The target was a phage head protein from an unclassified Pseudomonas.

Target sequence: MQSPPCRRWLASHDPFWPRIDLTTLRHALDLCPSVSDVRLELATRVAVDHVAQDLAHWRKVLREQGYRYLEDLPVATDKQPGLACTYLRAVQVQTRQLLQRGFDSAAEVSHE

Starting minibinder sequence: SLEIFEKIYEVVKEVLGVESDSDIEVTIKLIVSDGDDMAFNLKVIKDGTLYMILLELRYDENGKLKPVSVFLKNLGPANQ

All structures and binding outcomes described here were predicted by computation, not measured.

## Variant 1: L54R

The binder's Leu54, on strand 3, rested against target Trp58, Leu83 and Thr86. What L54R did to predicted binding was weaken it greatly. No reliable binding arrangement emerged, probably because a long, charged side chain suited this largely nonpolar patch poorly. The starting design remained the incumbent, the best so far.

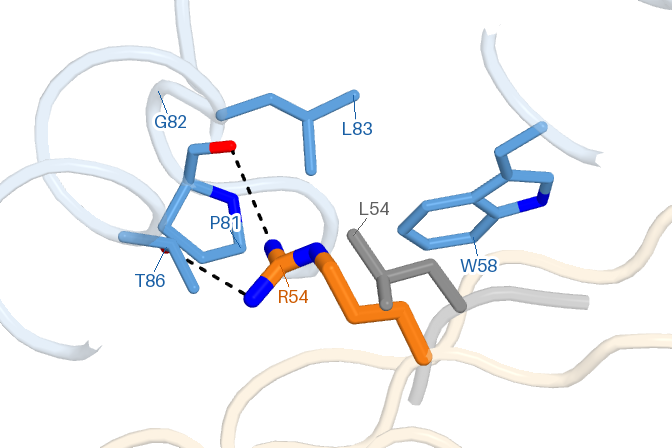
L54R is shown with the old side chain in gray, the new one in orange, and target Trp58, Pro81, Gly82, Leu83 and Thr86 in blue. Dashes in these pictures mark polar contacts in a single prediction; the text counts only contacts that most of the models share.

## Variant 2: L75A

On binder strand 4, Leu75 contacted target Val61. The sequence containing L75A was predicted to bind more tightly and became the incumbent. Ala75 only grazed target His57 and Val61, and some packing elsewhere disappeared, so the contacts did not explain the gain.

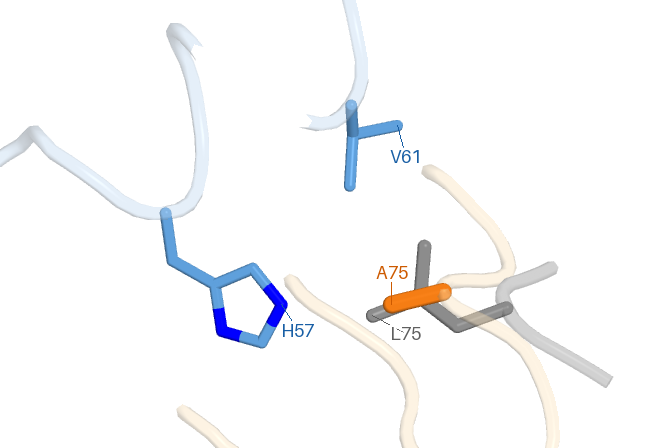
L75A is shown beside target His57 and Val61.

## Variant 3: F71A

The binder's Phe71, also on strand 4, lay against target Trp58 and Leu73. F71A appeared detrimental to computed binding and was dropped. Ala71 met target Gln80 and Pro81 instead; a methyl group was probably a poor replacement for an aromatic ring beside tryptophan.

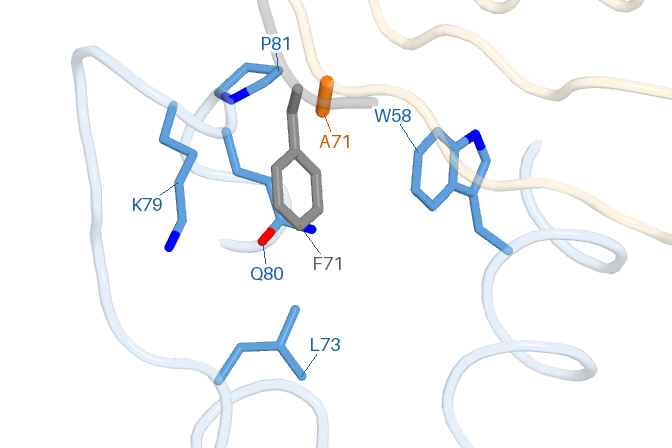
F71A is shown with target Trp58, Leu73, Lys79, Gln80 and Pro81.

## Variant 4: I31V and V32W

On binder strand 1, Ile31 touched target Thr86, and its neighbor Val32 touched target Ala90. For I31V with V32W, the predicted binding verdict was neutral, and the incumbent stayed. Binder Trp32 covered target Arg89, Ala90 and Val93, while binder Val31 made only glancing contacts. Gains and losses may have canceled.

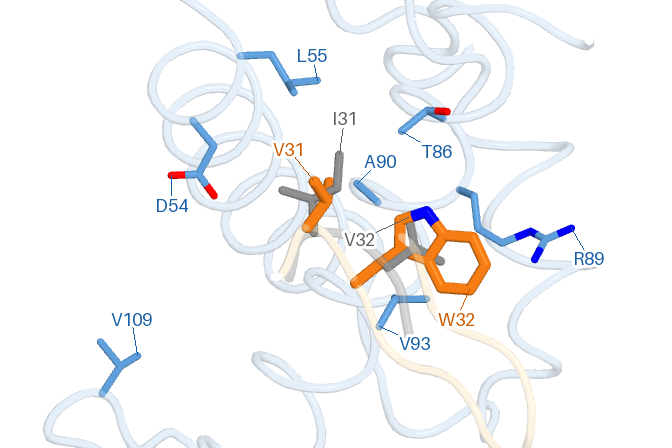
I31V and V32W are shown with target residues including Leu55, Thr86, Arg89, Ala90 and Val93.

## Variant 5: E56I

Glu56, on binder strand 3, formed a salt bridge with target Arg89. After E56I, the predicted affinity was much higher, and this variant became the incumbent. Ile56 settled against Pro81 in a target loop, and the binder regained packing with target Leu55, Trp58 and Val93. Covering a nonpolar proline ring was probably worth more than the salt bridge, whose charges must shed water to pair.

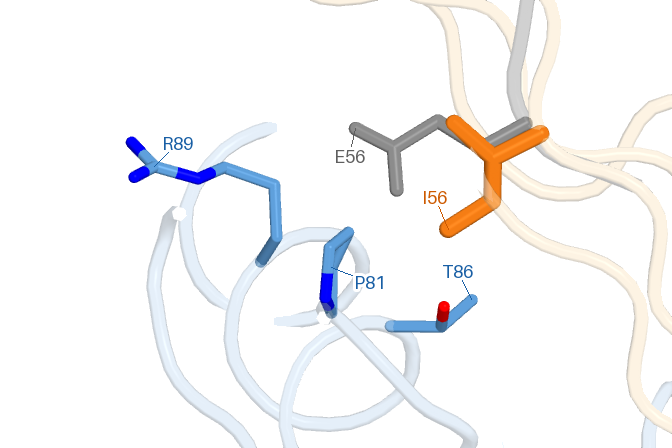
E56I is shown with target Pro81, Thr86 and Arg89.

## Variant 6: V12A

Val12, in binder helix 1, had no lasting contact with the target. With V12A, modelled binding was essentially unaffected, and the substitution was not kept. Ala12 likewise lay away from the interface, which probably explained the tolerance.

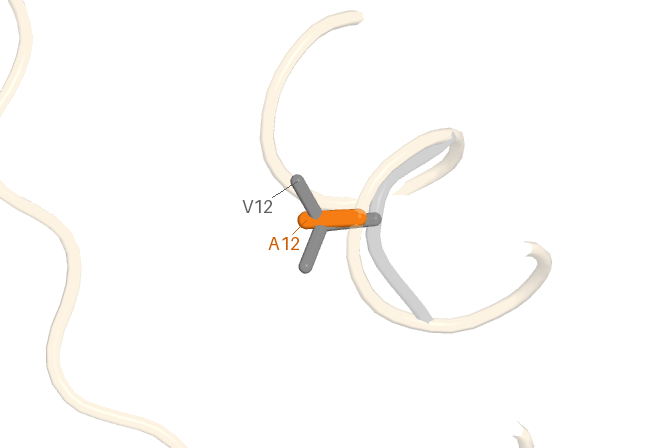
V12A is shown with no target residue nearby.

## Variant 7: R58E

Arg58, on binder strand 3, only brushed target Asp78. R58E sharply weakened predicted binding and was discarded. Glu58 found no stable partner, and binder strand 1 lost packing with target Thr86 and Arg89. Reversing the charge near an aspartate may have introduced repulsion.

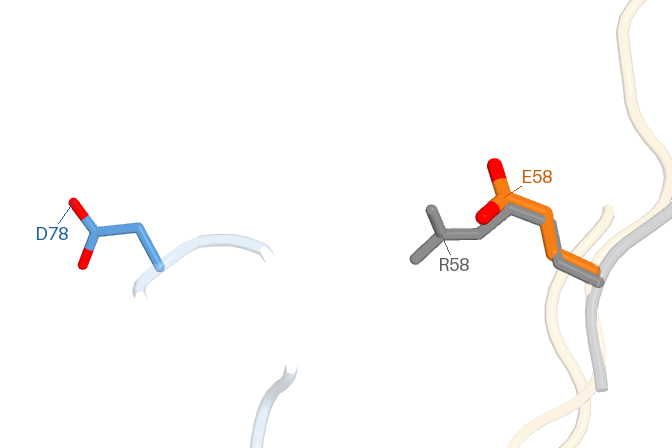
R58E is shown beside target Asp78.

## Variant 8: D34A and N74P

Asp34, on binder strand 1, lay against target Val93 and Arg89, forming a salt bridge with the latter. Asn74, on binder strand 4, skimmed target Val61 and Gln65. The sequence containing D34A and N74P was predicted to bind far more loosely and was set aside. It could not be placed reliably on the target. Losing the salt bridge was a plausible cause, but this variant could not separate the two substitutions.

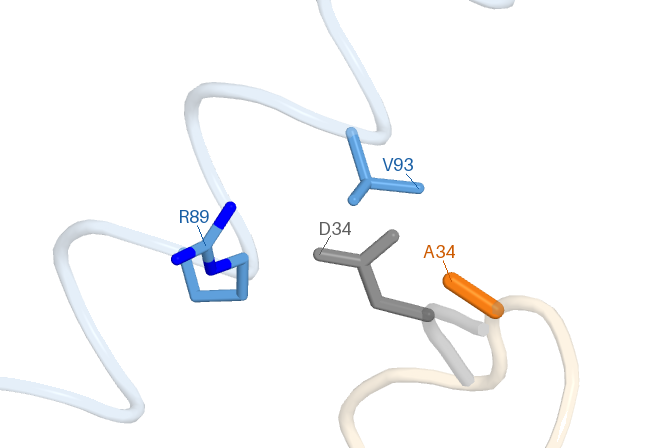
D34A is shown with target Arg89 and Val93, the variant overlaid on the earlier design's pose.

## Variant 9: F71A

In the incumbent, which now carried E56I, Phe71 leaned on target Trp58. F71A appeared highly detrimental to predicted binding and was rejected. Ala71 touched target Leu83 instead, again suggesting that the contact between aromatic rings mattered.

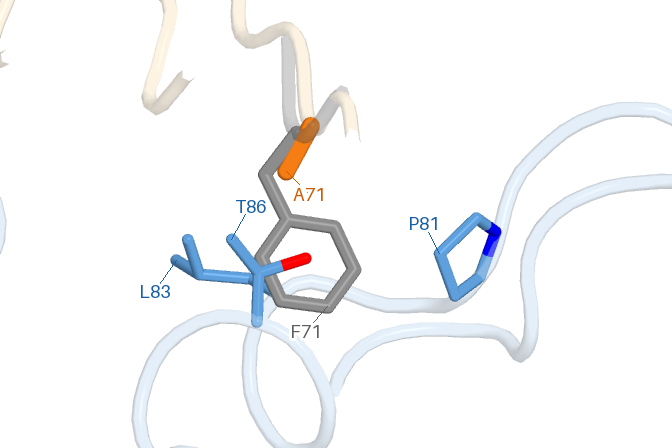
F71A is shown with target Pro81, Leu83 and Thr86, the old binder overlaid on the new pose.

## Variant 10: M52L and L72S

Met52, on binder strand 3, sat against target His57, Trp58 and Val61, while Leu72, on binder strand 4, had no consistent target contact. For M52L with L72S, the computed binding verdict was favorable, making this the incumbent. Leu52 kept the same partners, Ser72 grazed target Trp58, and binder Asn41 gained contact with target Leu55. The less flexible leucine may have fitted better than methionine, though neither substitution could be credited alone.

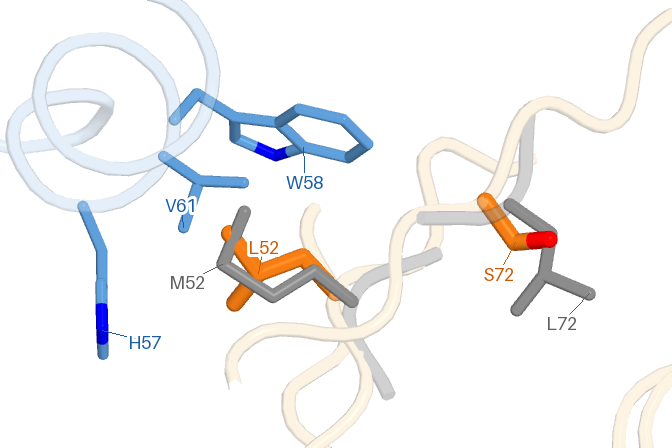
M52L and L72S are shown with target His57, Trp58 and Val61.

## Variant 11: D37E

Asp37, on binder strand 2, had no regular target partner. After D37E, the predicted affinity was about the same, and the incumbent stood. Glu37 kept the charge and also made no lasting contact, probably leaving little to change.

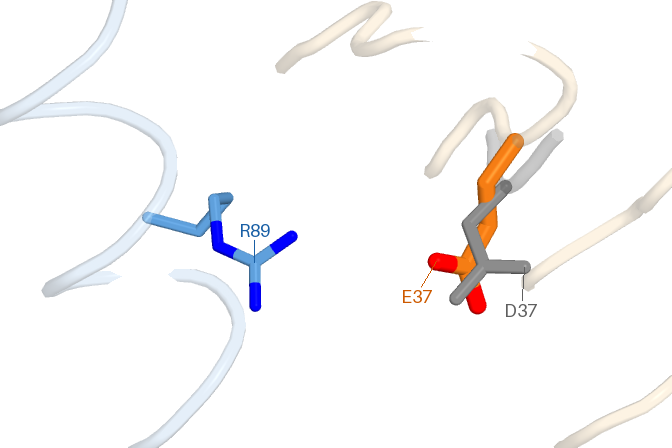
D37E is shown near target Arg89.

## Variant 12: R58E

In this incumbent, binder Arg58 made no persistent target contact. With R58E, modelled binding suffered badly, and the variant was dropped. Glu58 had no partner either, while packing with target Val61, Gly82 and Thr86 was lost elsewhere. Direct contacts did not explain the penalty, which may have reflected charge acting at a distance.

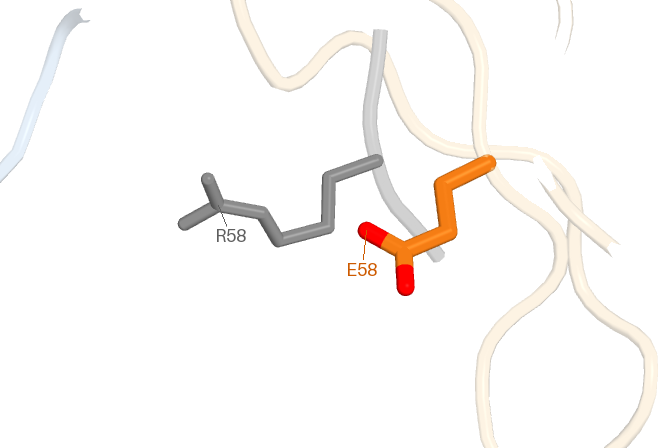
R58E is shown with no target residue close enough to draw.

## Variant 13: V12A

The binder's helical Val12 still lay clear of the target. V12A left predicted binding much as it was and was not adopted. Ala12 also stayed clear, consistent with a position contributing little to recognition.

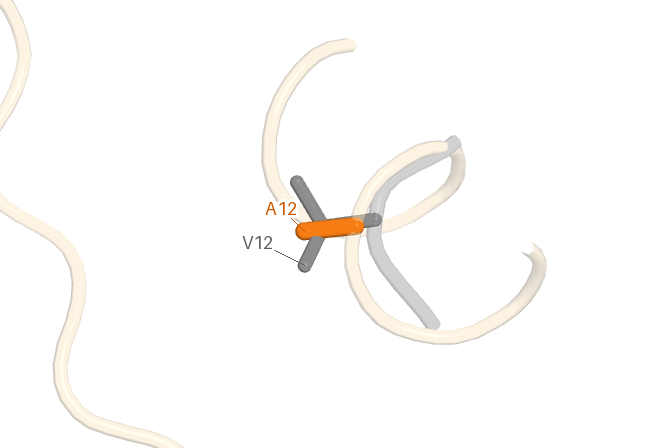
V12A is shown without any neighboring target residue.

## Variant 14: L30P

Leu30, on binder strand 1, made no sustained target contact. The sequence containing L30P was predicted to bind much more loosely and was discarded. Pro30 made none either, but binder Ile31 lost contact with target Asp54, and binder Leu54 with target Gly82. Proline restricts the backbone and lacks an amide hydrogen, so it probably distorted the strand.

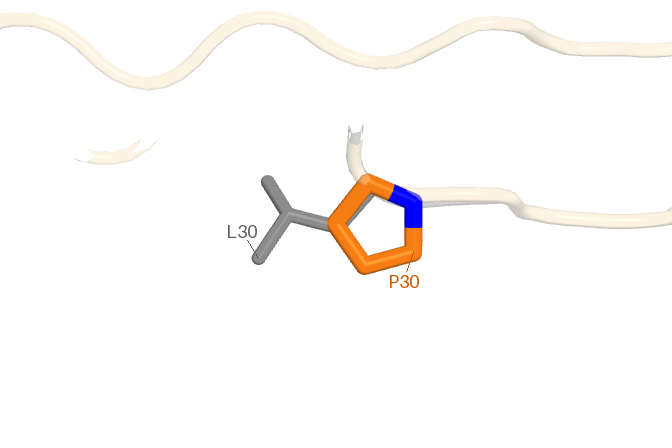
L30P is shown with no target residue in range.

## Variant 15: N74P

The binder's Asn74 lightly touched target Val61 and Gln65. N74P appeared inconsequential for computed binding, and the incumbent stayed. Pro74 still brushed target Val61. This tolerance pointed to D34A as the likelier cause of the loss in variant 8, although the surrounding sequence had since changed.

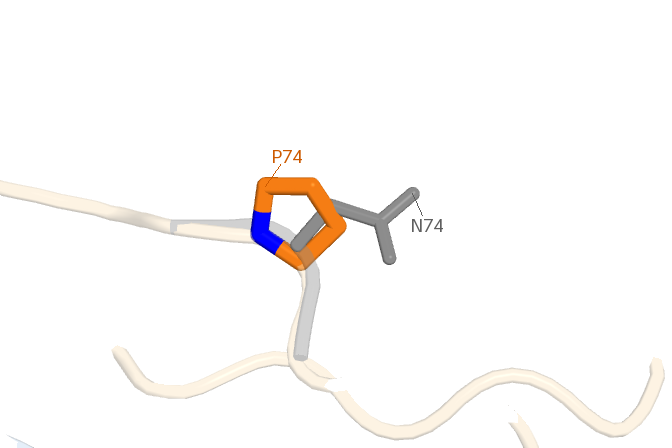
N74P is shown with no target residue near enough to draw.

## Variant 16: K43Y

Lys43, on binder strand 2, just reached target His57. For K43Y, the predicted binding verdict was neutral, so it was not kept. Tyr43 lay against that histidine and hydrogen-bonded to it, but binder Ile31 lost contact with target Asp54, possibly offsetting the gain.

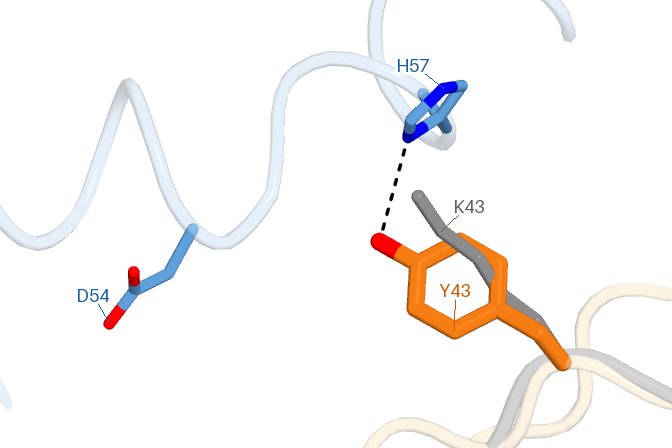
K43Y is shown with target Asp54 and His57.

## Variant 17: D37E and R58E

Neither Asp37 nor Arg58 of the binder steadily engaged the target. After D37E and R58E, the predicted affinity was lower, and the pair was rejected. Binder Glu37 formed a salt bridge with target Arg89, while binder Glu58 remained unpartnered. That bridge may have softened the larger penalty seen with R58E alone.

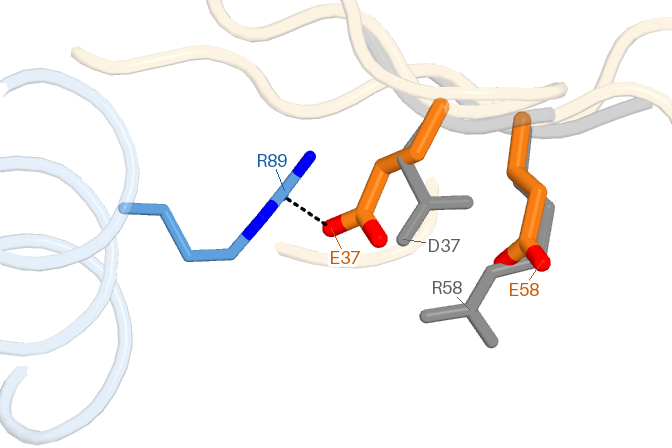
D37E and R58E are shown with target Arg89.

## Variant 18: D37E and F71A

Binder Asp37 lacked a stable target partner, whereas binder Phe71 contacted target Trp58 and Leu73. With D37E and F71A, modelled binding was largely unaffected, and the incumbent remained. The binder shifted, its Ala71 meeting target Leu83 and its Glu37 touching target Val93 and forming a salt bridge with target Arg89. This rearrangement may have compensated for the missing ring.

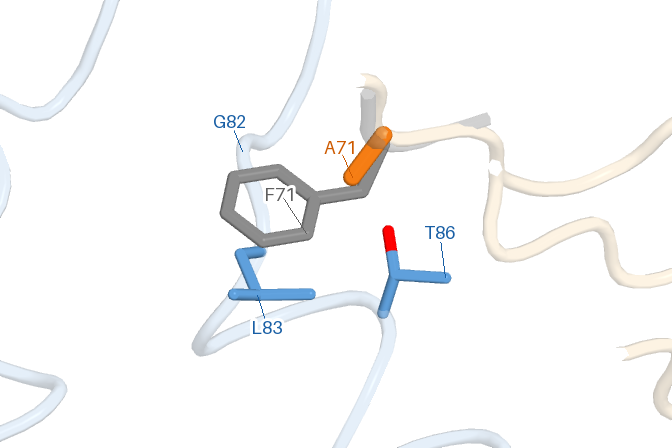
F71A is shown with target Gly82, Leu83 and Thr86, the old binder overlaid on the new pose.

## Variant 19: K43M

The binder's Lys43 made only slight contact with target His57. K43M left predicted binding about where it was and was not retained. Met43 sat more fully against the histidine, suggesting, as tyrosine had, that extra contact here added little.

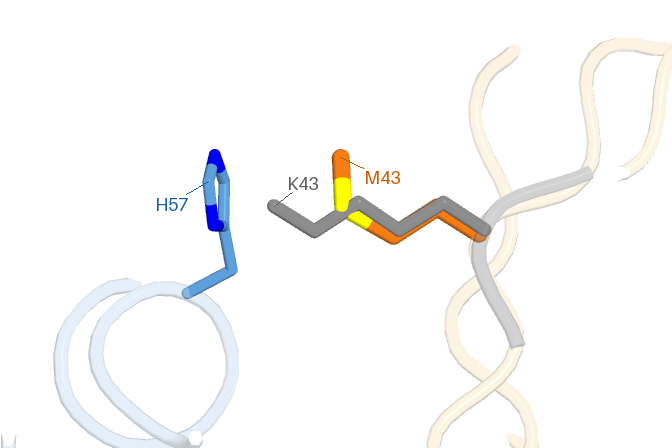
K43M is shown beside target His57.

## What the predictions favored

The best design was variant 10, which carried M52L, E56I, L72S and L75A and was predicted to bind far better than the start.

Final sequence: SLEIFEKIYEVVKEVLGVESDSDIEVTIKLIVSDGDDMAFNLKVIKDGTLYLILLILRYDENGKLKPVSVFSKNAGPANQ

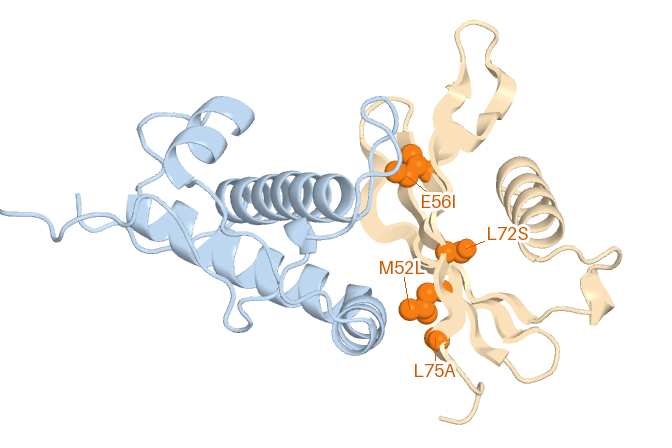
The final complex is shown with the target in pale blue, the binder in pale orange, and side chains differing from the start as orange spheres.

The predictions favored a largely nonpolar sheet face. Around target Trp58, that meant an aliphatic Leu52 and an aromatic Phe71 on the binder. Binder Leu54 and Ile56 supplied hydrophobic cover for target Pro81, Gly82, Leu83 and Thr86, while the binder's branched Ile31 and Val32 met target helix residues including Leu55, Ala90 and Val93.

Polar contacts completed the modelled interface. Binder Asp34 paired with target Arg89, and hydrogen bonds joined binder Asn41 to target Trp58 and the Asp54 backbone, binder Ser69 to the target Pro81 backbone, and binder Lys73 to target Gln65, although those three binder residues were never varied.

Elsewhere on the binder, the predictions preferred alanine to leucine at position 75 and were indifferent to the single substitutions tried at 12, 37, 43 and 74. They disfavored arginine at 54, glutamate at 56 or 58, proline at 30, removing the Phe71 ring without compensation and, probably, removing the acid at 34.